Interface notes: a 93-residue minibinder against a Clostridia thioesterase domain protein

The surface covered by this binder is an exposed strand edge, flanked by a helix and several loops, on the thioesterase domain-containing protein from Clostridia. Much of it is greasy or aromatic, with histidines and a few charged side chains around the rim. Thioesterases as a class cleave thioester bonds.

Target sequence: MFKDYEHHANYYETDQMGCVHHSNFIRWMEEARIDMMEQMGCGYRSMEEAGIMSPVLEISCQYRTMVHFDDHILIRVRMKAYNAIRMTLSYEMRDKATGELRAAGESSHCFLNREGHPVSLKRTYPTWDEAFQKAMATQNI

Starting minibinder: GTFTATVRQTLPKEYQRGRIRSVSAESDSPNVTVEASLRQEPDVVIIDIRITARKLGPFAVKLRTDGDPKEERSRDALIPPLIEFEQRLIRAS

Predicted complex (target, then binder):
Amino acid sequence: MFKDYEHHANYYETDQMGCVHHSNFIRWMEEARIDMMEQMGCGYRSMEEAGIMSPVLEISCQYRTMVHFDDHILIRVRMKAYNAIRMTLSYEMRDKATGELRAAGESSHCFLNREGHPVSLKRTYPTWDEAFQKAMATQNI
Amino acid sequence: GTFTATVRQTLPKEYQRGRIRSVSAESDSPNVTVEASLRQEPDVVIIDIRITARKLGPFAVKLRTDGDPKEERSRDALIPPLIEFEQRLIRAS
């Protein structure tokens, strides 16, 4: 159902040997997360307009093999868990041409109101709770 | 209240071609402090960054990884000195 995010490794992301520095993968995960949330109907811009913030609590990336200049990477983001007060996402980053796994990661998130206090989406923002539940149920169809 | 977030990067030892020896991180916001640490494990190197924000709001963190700083400015250019990432890790409207 949802499309993977595609990133084209740019020259400015690489060292003199054409290898992408590992910290760029965290930036790519953010880009892919934003894209996937938009496809799910739970986009960050709309959440912020509604007064909901969803910051990262933890993010991790396990690197496997090098990405080089001009490589095309497909990043699959999926909702691993959701329960109205926390969301966990998983990431798989694969070479588009070969399918080789380049890296895998996870991130966890909470939800805050405009005052920066933790909230339960089910109690405080029920239409958003329904949207996340729907996204969780339909992301693999 | 303060808000904390963690970033963990786990690299196979073969991945770090220039042999990372140290890490450091800094933020561009007076409301955000960052701590970076490096740990060697049998098969991997782990870079942890802990971000503590006293107020929600946009910020950037720059991570610097250095190889052996000794003696030469050899071709350690294979290890990029600074990476800016994730201004939305802790976001306020």

In the starting model, the binder's first strand lined up beside target residues L57 to Y63. Binder T6, R8 and T10 held that edge through backbone hydrogen bonds, while V7 reached target I26 and I59. Binder Y15 covered target H22, Y63, T65 and M66. At the rim, binder R17 paired with target D15 and binder R91 with target E48, both as salt bridges. Every structure here was modelled, and every verdict on binding is a forecast scored from the modelled interface, not a measurement.

The first mutant carried R8L and F85L. R8, on the first strand, made backbone hydrogen bonds to target I59 and C61 and lay against S60; F85, on the C-terminal helix, only grazed target R27. The pair was predicted to bind much worse, and the starting design remained the working design. The model gave no trustworthy placement for either new leucine, so the contacts cannot explain the drop.

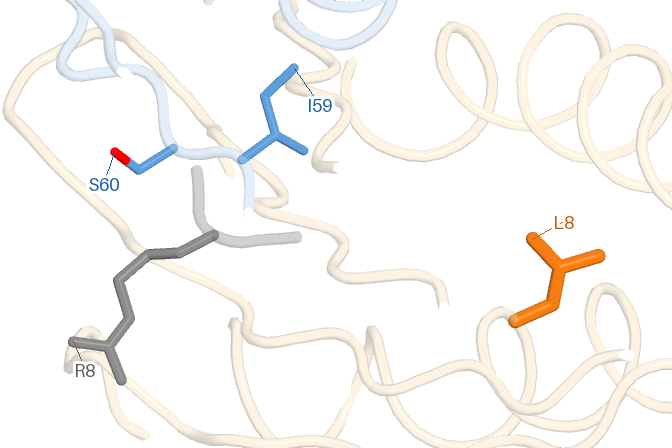
R8L laid onto the earlier design's pose, with the old side chain gray, the new one orange and target residues I59 and S60 blue. Here and below, any dashes link polar atoms that lie close in one sampled model; some don't hold up in repeat predictions, and the text doesn't count them.

The next mutant combined L56I with R88F. Loop residue L56 sat against target M53 and L112, whereas helix residue R88 had no lasting contact. Together the replacements were predicted to impair binding, and neither was kept. I56 still met M53 but lost L112, and F88 did no more than brush target E30. The lost greasy contact may have contributed.

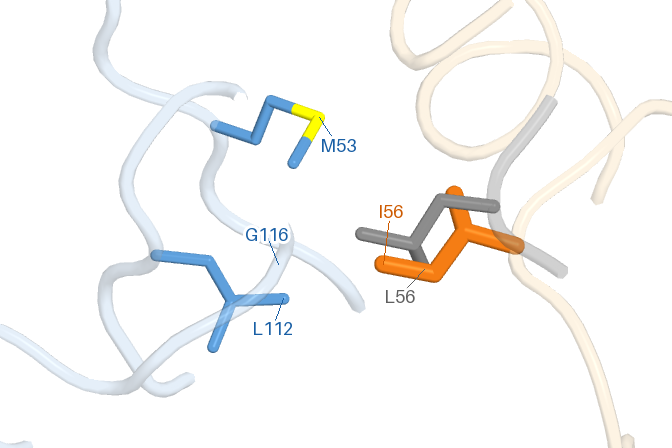
L56I beside target residues M53, L112 and G116.

F3M, R8L and R88L were then tried together. F3, near the start of the first strand, rested on target P55; R8 had the backbone bonds and S60 contact already described, and R88 touched nothing steadily. This was a poorer predicted binder, so the working design stood. Yet M3 still met P55, L8 kept all of R8's listed contacts, and binder P81 gained one with target H21. The contacts do not account for the result.

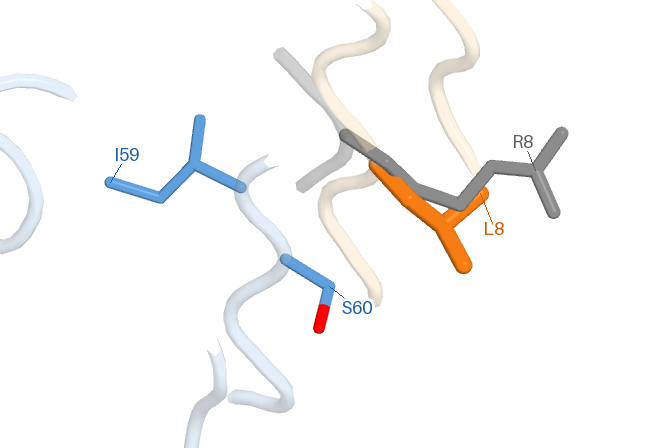
R8L beside target residues I59 and S60.

Another mutant brought R8I, Y15L and E86N. Besides R8 on the strand, it altered Y15, the loop aromatic over target H22, Y63, T65 and M66, and E86, a helix residue without a steady partner. The combination was predicted to be severely damaging and was dropped. None of the three new side chains could be placed with confidence, which leaves the cause open.

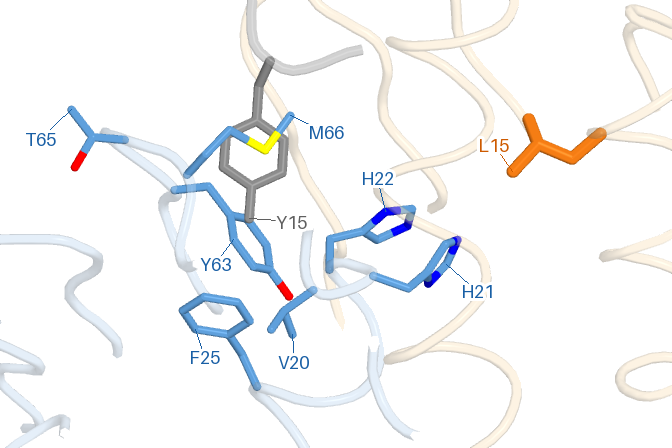
Y15L laid onto the earlier design's pose, with target residues V20, H21, H22, F25, Y63, T65 and M66.

A5L and Q9M both fell on the first strand. The small A5 touched target L57, and Q9 lay on target Y63 while hydrogen-bonding to it. The pair was predicted to strengthen binding greatly, and both replacements were carried into the working design. L5 now reached target V56 as well as L57, and M9 covered H22, I26 and Y63. The binder shifted, and R8 and R17 lost their contacts with target S60 and M66. A larger greasy surface probably helped, though the two edits were never separated.

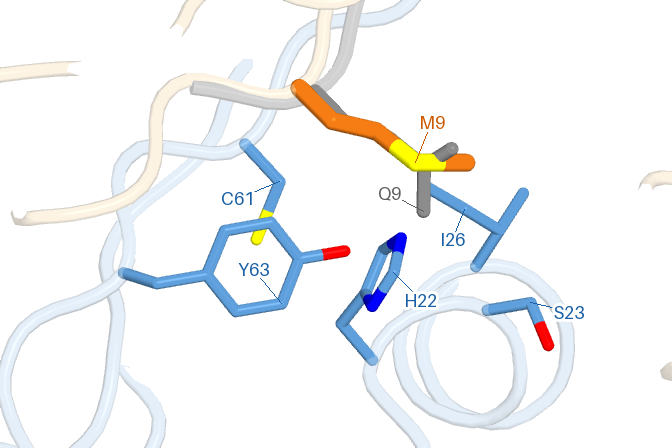
Q9M beside target residues H22, S23, I26, C61 and Y63.

On that new base came M9Y, P12L and R91I. M9 had its three partners, H22, I26 and Y63; P12, at the strand's end, lay on target Y63 and R64; and helix residue R91 held its salt bridge with target E48. The mutant was predicted to bind far worse and was set aside. Y9 and L12 kept the contacts of the residues they replaced, and R8 regained S60. I91 still touched E48, but an uncharged side chain cannot form the salt bridge, a plausible part of the loss.

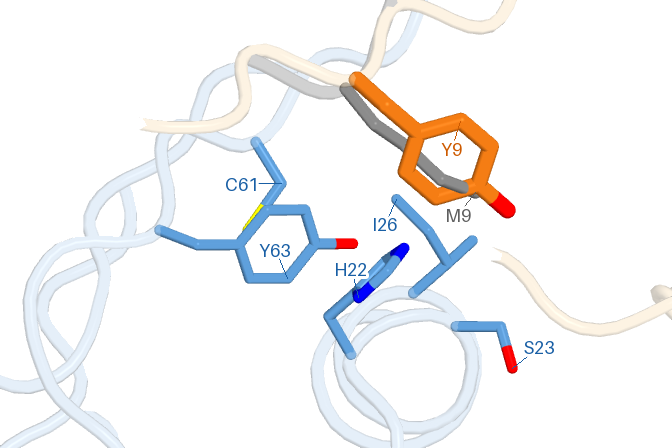
M9Y beside target residues H22, S23, I26, C61 and Y63.

Y15I, Q16K and L89S followed. In the working design, Y15 lay over target Y63, T65 and M66. Its loop neighbor Q16 hydrogen-bonded to the backbone of target V20 and touched H21 and M66, and helix residue L89 met target P55. Binding was predicted to weaken, and none of the three was retained. I15 kept only M66, K16 had no lasting contact, and S89 merely skimmed M53. The shared loss of contact is a likely reason, without showing which replacement mattered most.

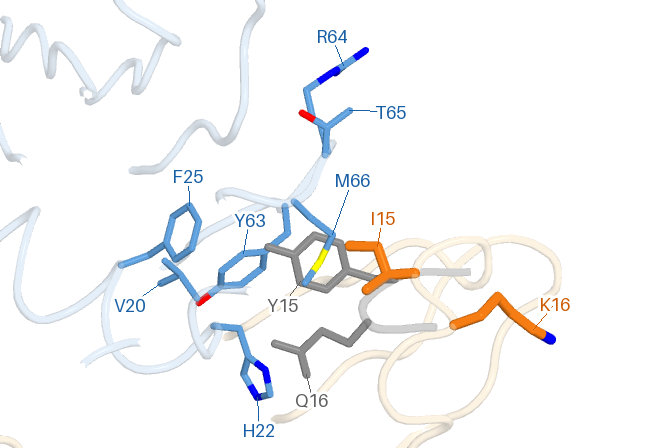
Y15I and Q16K beside target residues V20, H22, F25, Y63, R64, T65 and M66.

The V7S, R17K and R75M mutant changed a strand residue and two loop residues. V7 sat against target I59, R17 lay on target M17, and R75 just grazed M17. This was predicted to be strongly damaging, and the working design was unchanged. S7 hardly met I59, K17 and M75 had no steady partners, and the binder moved so that M9 lost I26. A small polar serine suits greasy I59 less well than valine, which may explain part of the drop.

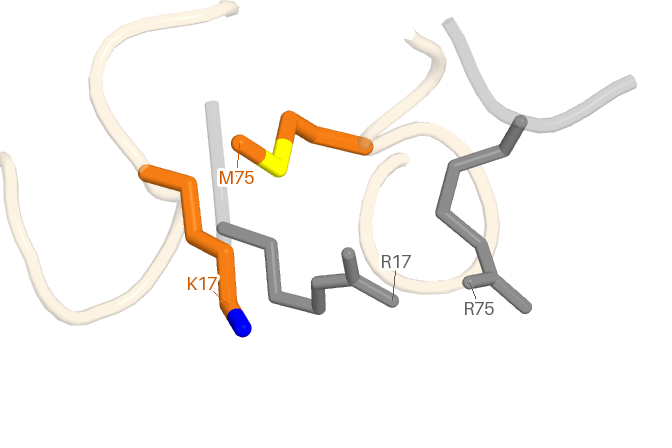
R17K and R75M, with the old binder laid onto the new pose and no target residue close enough to be drawn.

L5A, Y15M and Q16I came next. L5 was touching target V56 and L57, Y15 covered Y63, T65 and M66, and Q16 had its bond to the V20 backbone plus H21 and M66. The trio was a poorer predicted binder and was not adopted. A5 retained L57 alone; M15 gained H22 but gave up T65; I16 lost its contacts. The pose also shifted, with R8 regaining S60 while M9 and F85 lost I26. Alanine's smaller size fits the reduced contact at position 5.

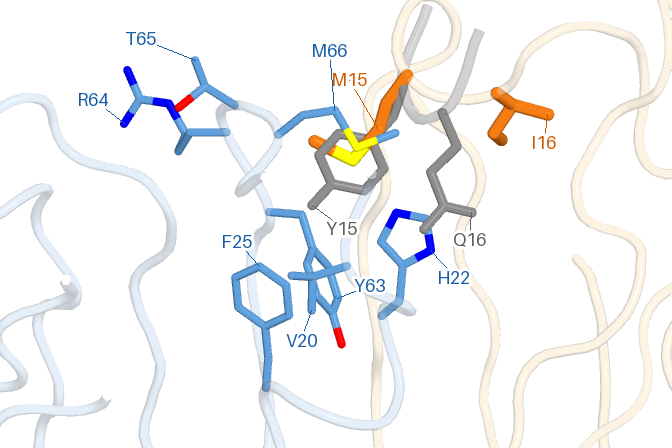
Y15M and Q16I beside target residues V20, H22, F25, Y63, R64, T65 and M66.

In the mutant with L5R, Q16E and P81I, two of the old residues were again L5, on V56 and L57, and Q16, bonded to the V20 backbone and touching H21 and M66. The third, loop residue P81, rested on target H21. The set was predicted to impair binding and went no further. R5 only skimmed V56 and L57, E16 found no steady partner, and I81 stayed on H21. In a shifted pose, binder R8 met S60, I47 met H22, and E86 formed a salt bridge with target R33. A charged arginine is probably a poor match for the greasy pair beneath position 5.

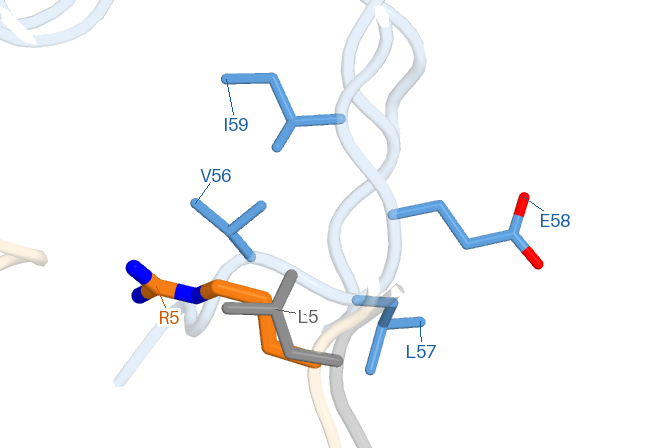
L5R beside target residues V56, L57, E58 and I59.

M9S and Y15M were tested as a pair. M9 covered target H22, I26 and Y63, and Y15 covered Y63, T65 and M66. The outcome was predicted to be worse, leaving the working design in place. S9 kept only Y63, whereas M15 preserved all of tyrosine's listed partners and R17 gained target C19. Serine's small size and polarity probably cost greasy contact, although a contribution from Y15M cannot be excluded.

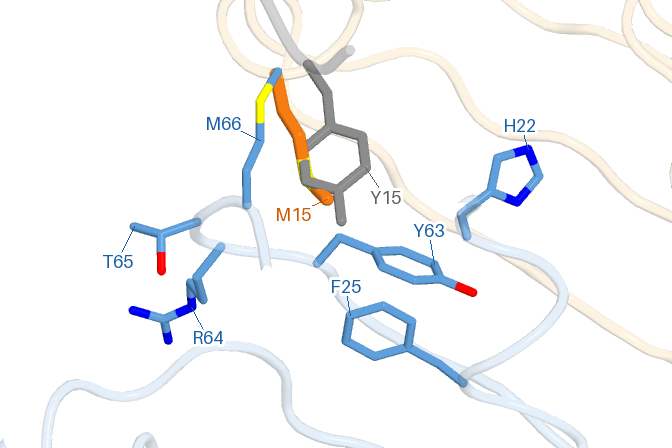
Y15M beside target residues H22, F25, Y63, R64, T65 and M66.

Next were L11Q, Y15L and Q16I. L11, on the first strand, lay against target H22 and Y63; Y15 sat on Y63, T65 and M66; Q16 bonded to the V20 backbone and met H21 and M66. Together they were predicted to weaken binding, and all three were discarded. Q11 hydrogen-bonded to H22 but lost Y63, L15 also lost Y63, and I16 had no lasting contact. R8 regained S60, while M9 lost I26. The new hydrogen bond evidently did not make up for the other changes.

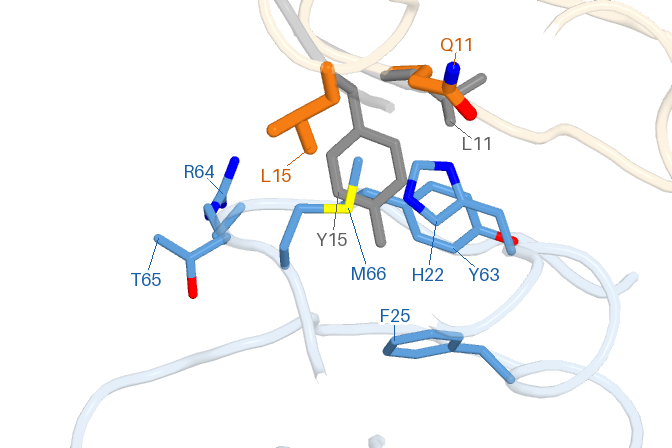
Y15L and L11Q beside target residues H22, F25, Y63, R64, T65 and M66.

L5I, R88G and I90V swapped one greasy strand residue for another, removed a helix side chain and trimmed a second. L5 touched V56 and L57, R88 nothing steadily, and I90 target M53. The mutant was predicted to be tolerated, with about the same binding, so the working design was kept. I5 held V56 but not L57, V90 moved to target Y44, and G88 lightly brushed that area. Binder L78 and I79 gained Y11 and Y12, and L82 gained a backbone hydrogen bond to target R27; V7 lost I59 and F85 lost I26. These gains and losses may have offset one another.

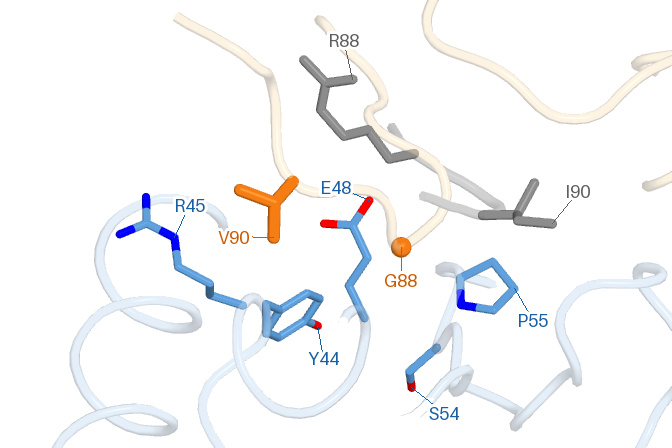
R88G and I90V, with the old binder laid onto the new pose and target residues Y44, R45, E48, S54 and P55.

L5W, Y15Q and P81V made another triple. L5 rested on V56 and L57, Y15 on Y63, T65 and M66, and P81 on target H21. Binding was predicted to fall sharply, and the working design stayed. W5 kept both old partners. Q15 gained hydrogen bonds to H22 and the R64 backbone but met only M66 besides, and V81 barely reached S23. V7 regained I26 and R8 regained S60, while M9 and F85 lost I26. The polar Q15 may have given up useful aromatic cover despite its new bonds.

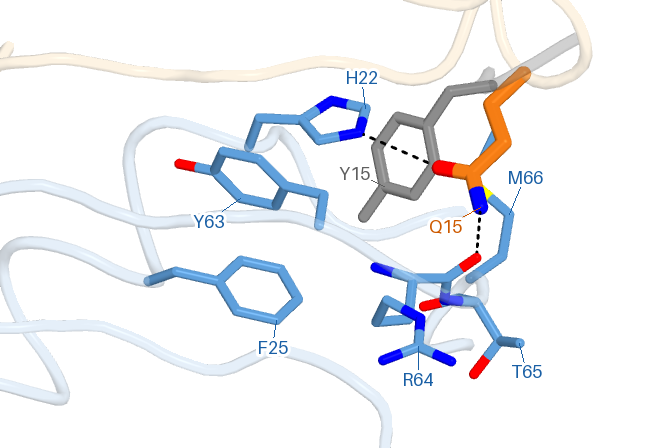
Y15Q beside target residues H22, F25, Y63, R64, T65 and M66.

Y15L and F85Y formed the following pair. Y15 had its usual partners Y63, T65 and M66, and F85, on the helix, lay against target I26. This was a far poorer predicted binder, and neither replacement was accepted. L15 retained all three contacts, but Y85 had no steady one. R8 regained S60, and R17 gained C19 and M66. Losing the greasy contact with I26 may have hurt, though such a large drop is not fully explained.

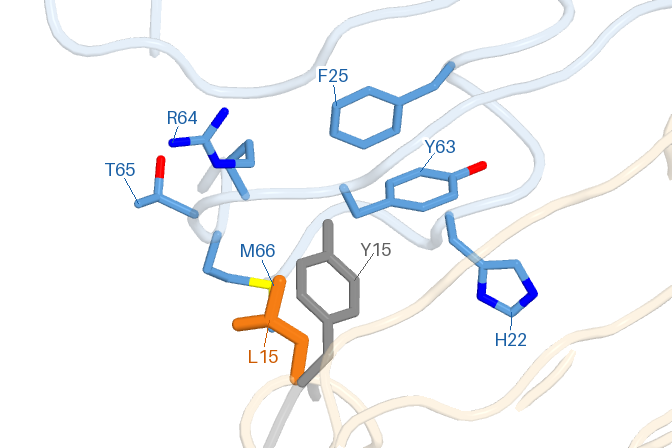
Y15L beside target residues H22, F25, Y63, R64, T65 and M66.

L5W returned with I47S and Q87Y. L5 was on V56 and L57, I47 on a middle strand grazed target H22, and helix residue Q87 grazed V56. The predicted effect was again strongly damaging, so the working design did not change. None of the new side chains had a dependable position in the model, and no contact-based reason can be given.

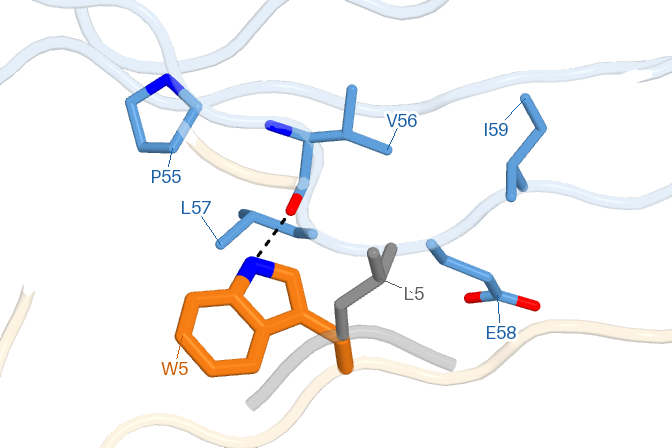
L5W beside target residues P55, V56, L57, E58 and I59.

T6Y was paired with Q16L. T6 made backbone hydrogen bonds to target L57 and I59; Q16 held the V20 backbone and touched H21 and M66. The mutant was predicted to bind worse and was rejected. Y6 kept the backbone bonds and added contact with target E58, and R8 regained S60, but L16 had no steady partner. Leucine cannot make glutamine's side-chain hydrogen bond, a possible source of the loss.

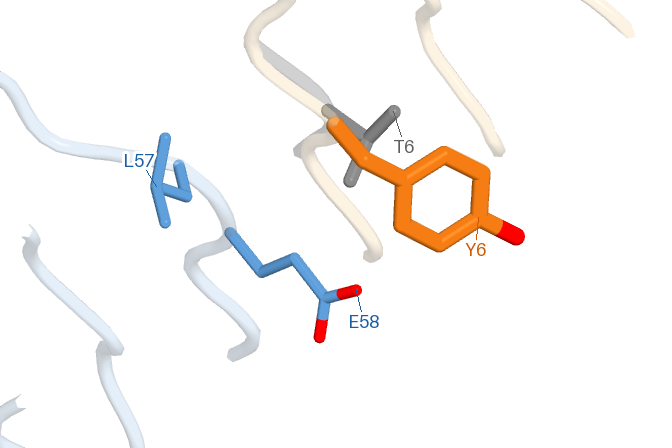
T6Y beside target residues L57 and E58.

F3T, F85K and A92G touched both ends of the binder. F3 now lay on target L112, F85 met I26, and A92, near the end of the helix, touched nothing steadily. The replacements were predicted to impair binding, and the working design was retained. The pose shifted, and none of the three new residues had a lasting contact. Exchanging two greasy aromatics for a polar and a charged side chain is a reasonable explanation.

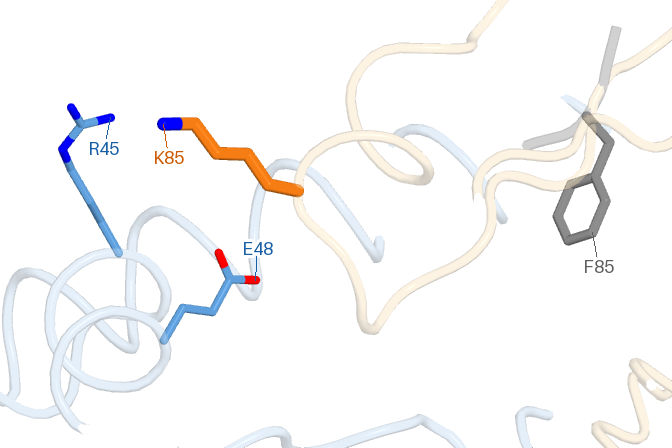
F85K, with the old binder laid onto the new pose and target residues R45 and E48.

T6L, T65D and I83S altered the first strand, another strand and a loop. T6 held L57 and I59 through its backbone, the binder's own T65 grazed target H21 and H22, and I83 touched target S23. The trio was predicted to be advantageous, a plain gain, and all three joined the working design. L6 kept the backbone bonds and added E58, D65 hydrogen-bonded to H21, and S83 moved to P55. The pose shifted: I20 met H22, R75 bonded to the Y12 backbone, and L78 made a backbone hydrogen bond to R27, while F85 lost I26. The added polar contacts may have helped, but credit cannot be divided.

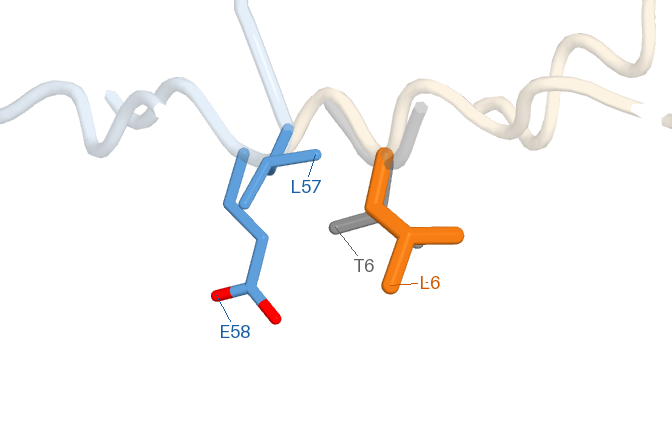
T6L beside target residues L57 and E58.

The best design overall was therefore the starting binder with A5L, T6L, Q9M, T65D and I83S, predicted to bind far better than the start.

Final sequence: GTFTLLVRMTLPKEYQRGRIRSVSAESDSPNVTVEASLRQEPDVVIIDIRITARKLGPFAVKLRDDGDPKEERSRDALIPPLSEFEQRLIRAS

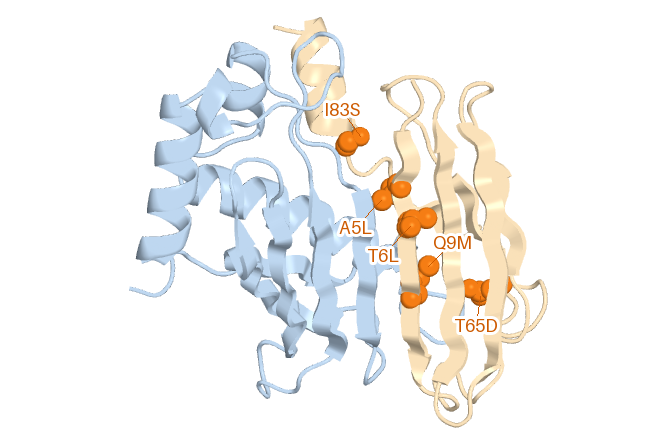
The whole final complex, with the target pale blue, the binder pale orange and the side chains that differ from the start shown as orange spheres.

The predictions favor a first strand that keeps its backbone pairing with target L57 to Y63 and turns greasy side chains toward the surface. At position 5, a medium-sized aliphatic residue looks best: leucine came in with a large gain, isoleucine was tolerated in company, and alanine, arginine and tryptophan appeared only in weaker mutants. Methionine suits position 9, where it covers H22, I26 and Y63; tyrosine kept those contacts but still came in a much weaker combination. V7 and L11 also merit greasy side chains, on thinner evidence.

At position 15, tyrosine is the safest choice, since leucine, isoleucine, methionine and glutamine all came with losses, though never alone. Q16 deserves similar caution: its replacements lost steady contact, yet the final model no longer shows its bond to V20. At position 8, leucine and isoleucine fared poorly in every combination, so arginine is worth keeping even without a clear contact reason. Position 6 accepts leucine, and an acid at position 65 can reach H21, but both arrived together with I83S.

On the helix, F85 is best left greasy and aromatic without an added hydroxyl, and R91 is worth keeping opposite E48, again with doubt because other edits were present. Above all, the predictions advise against small polar or charged residues over the greasy center, and against assuming that a new hydrogen bond, or a preserved contact, means stronger binding.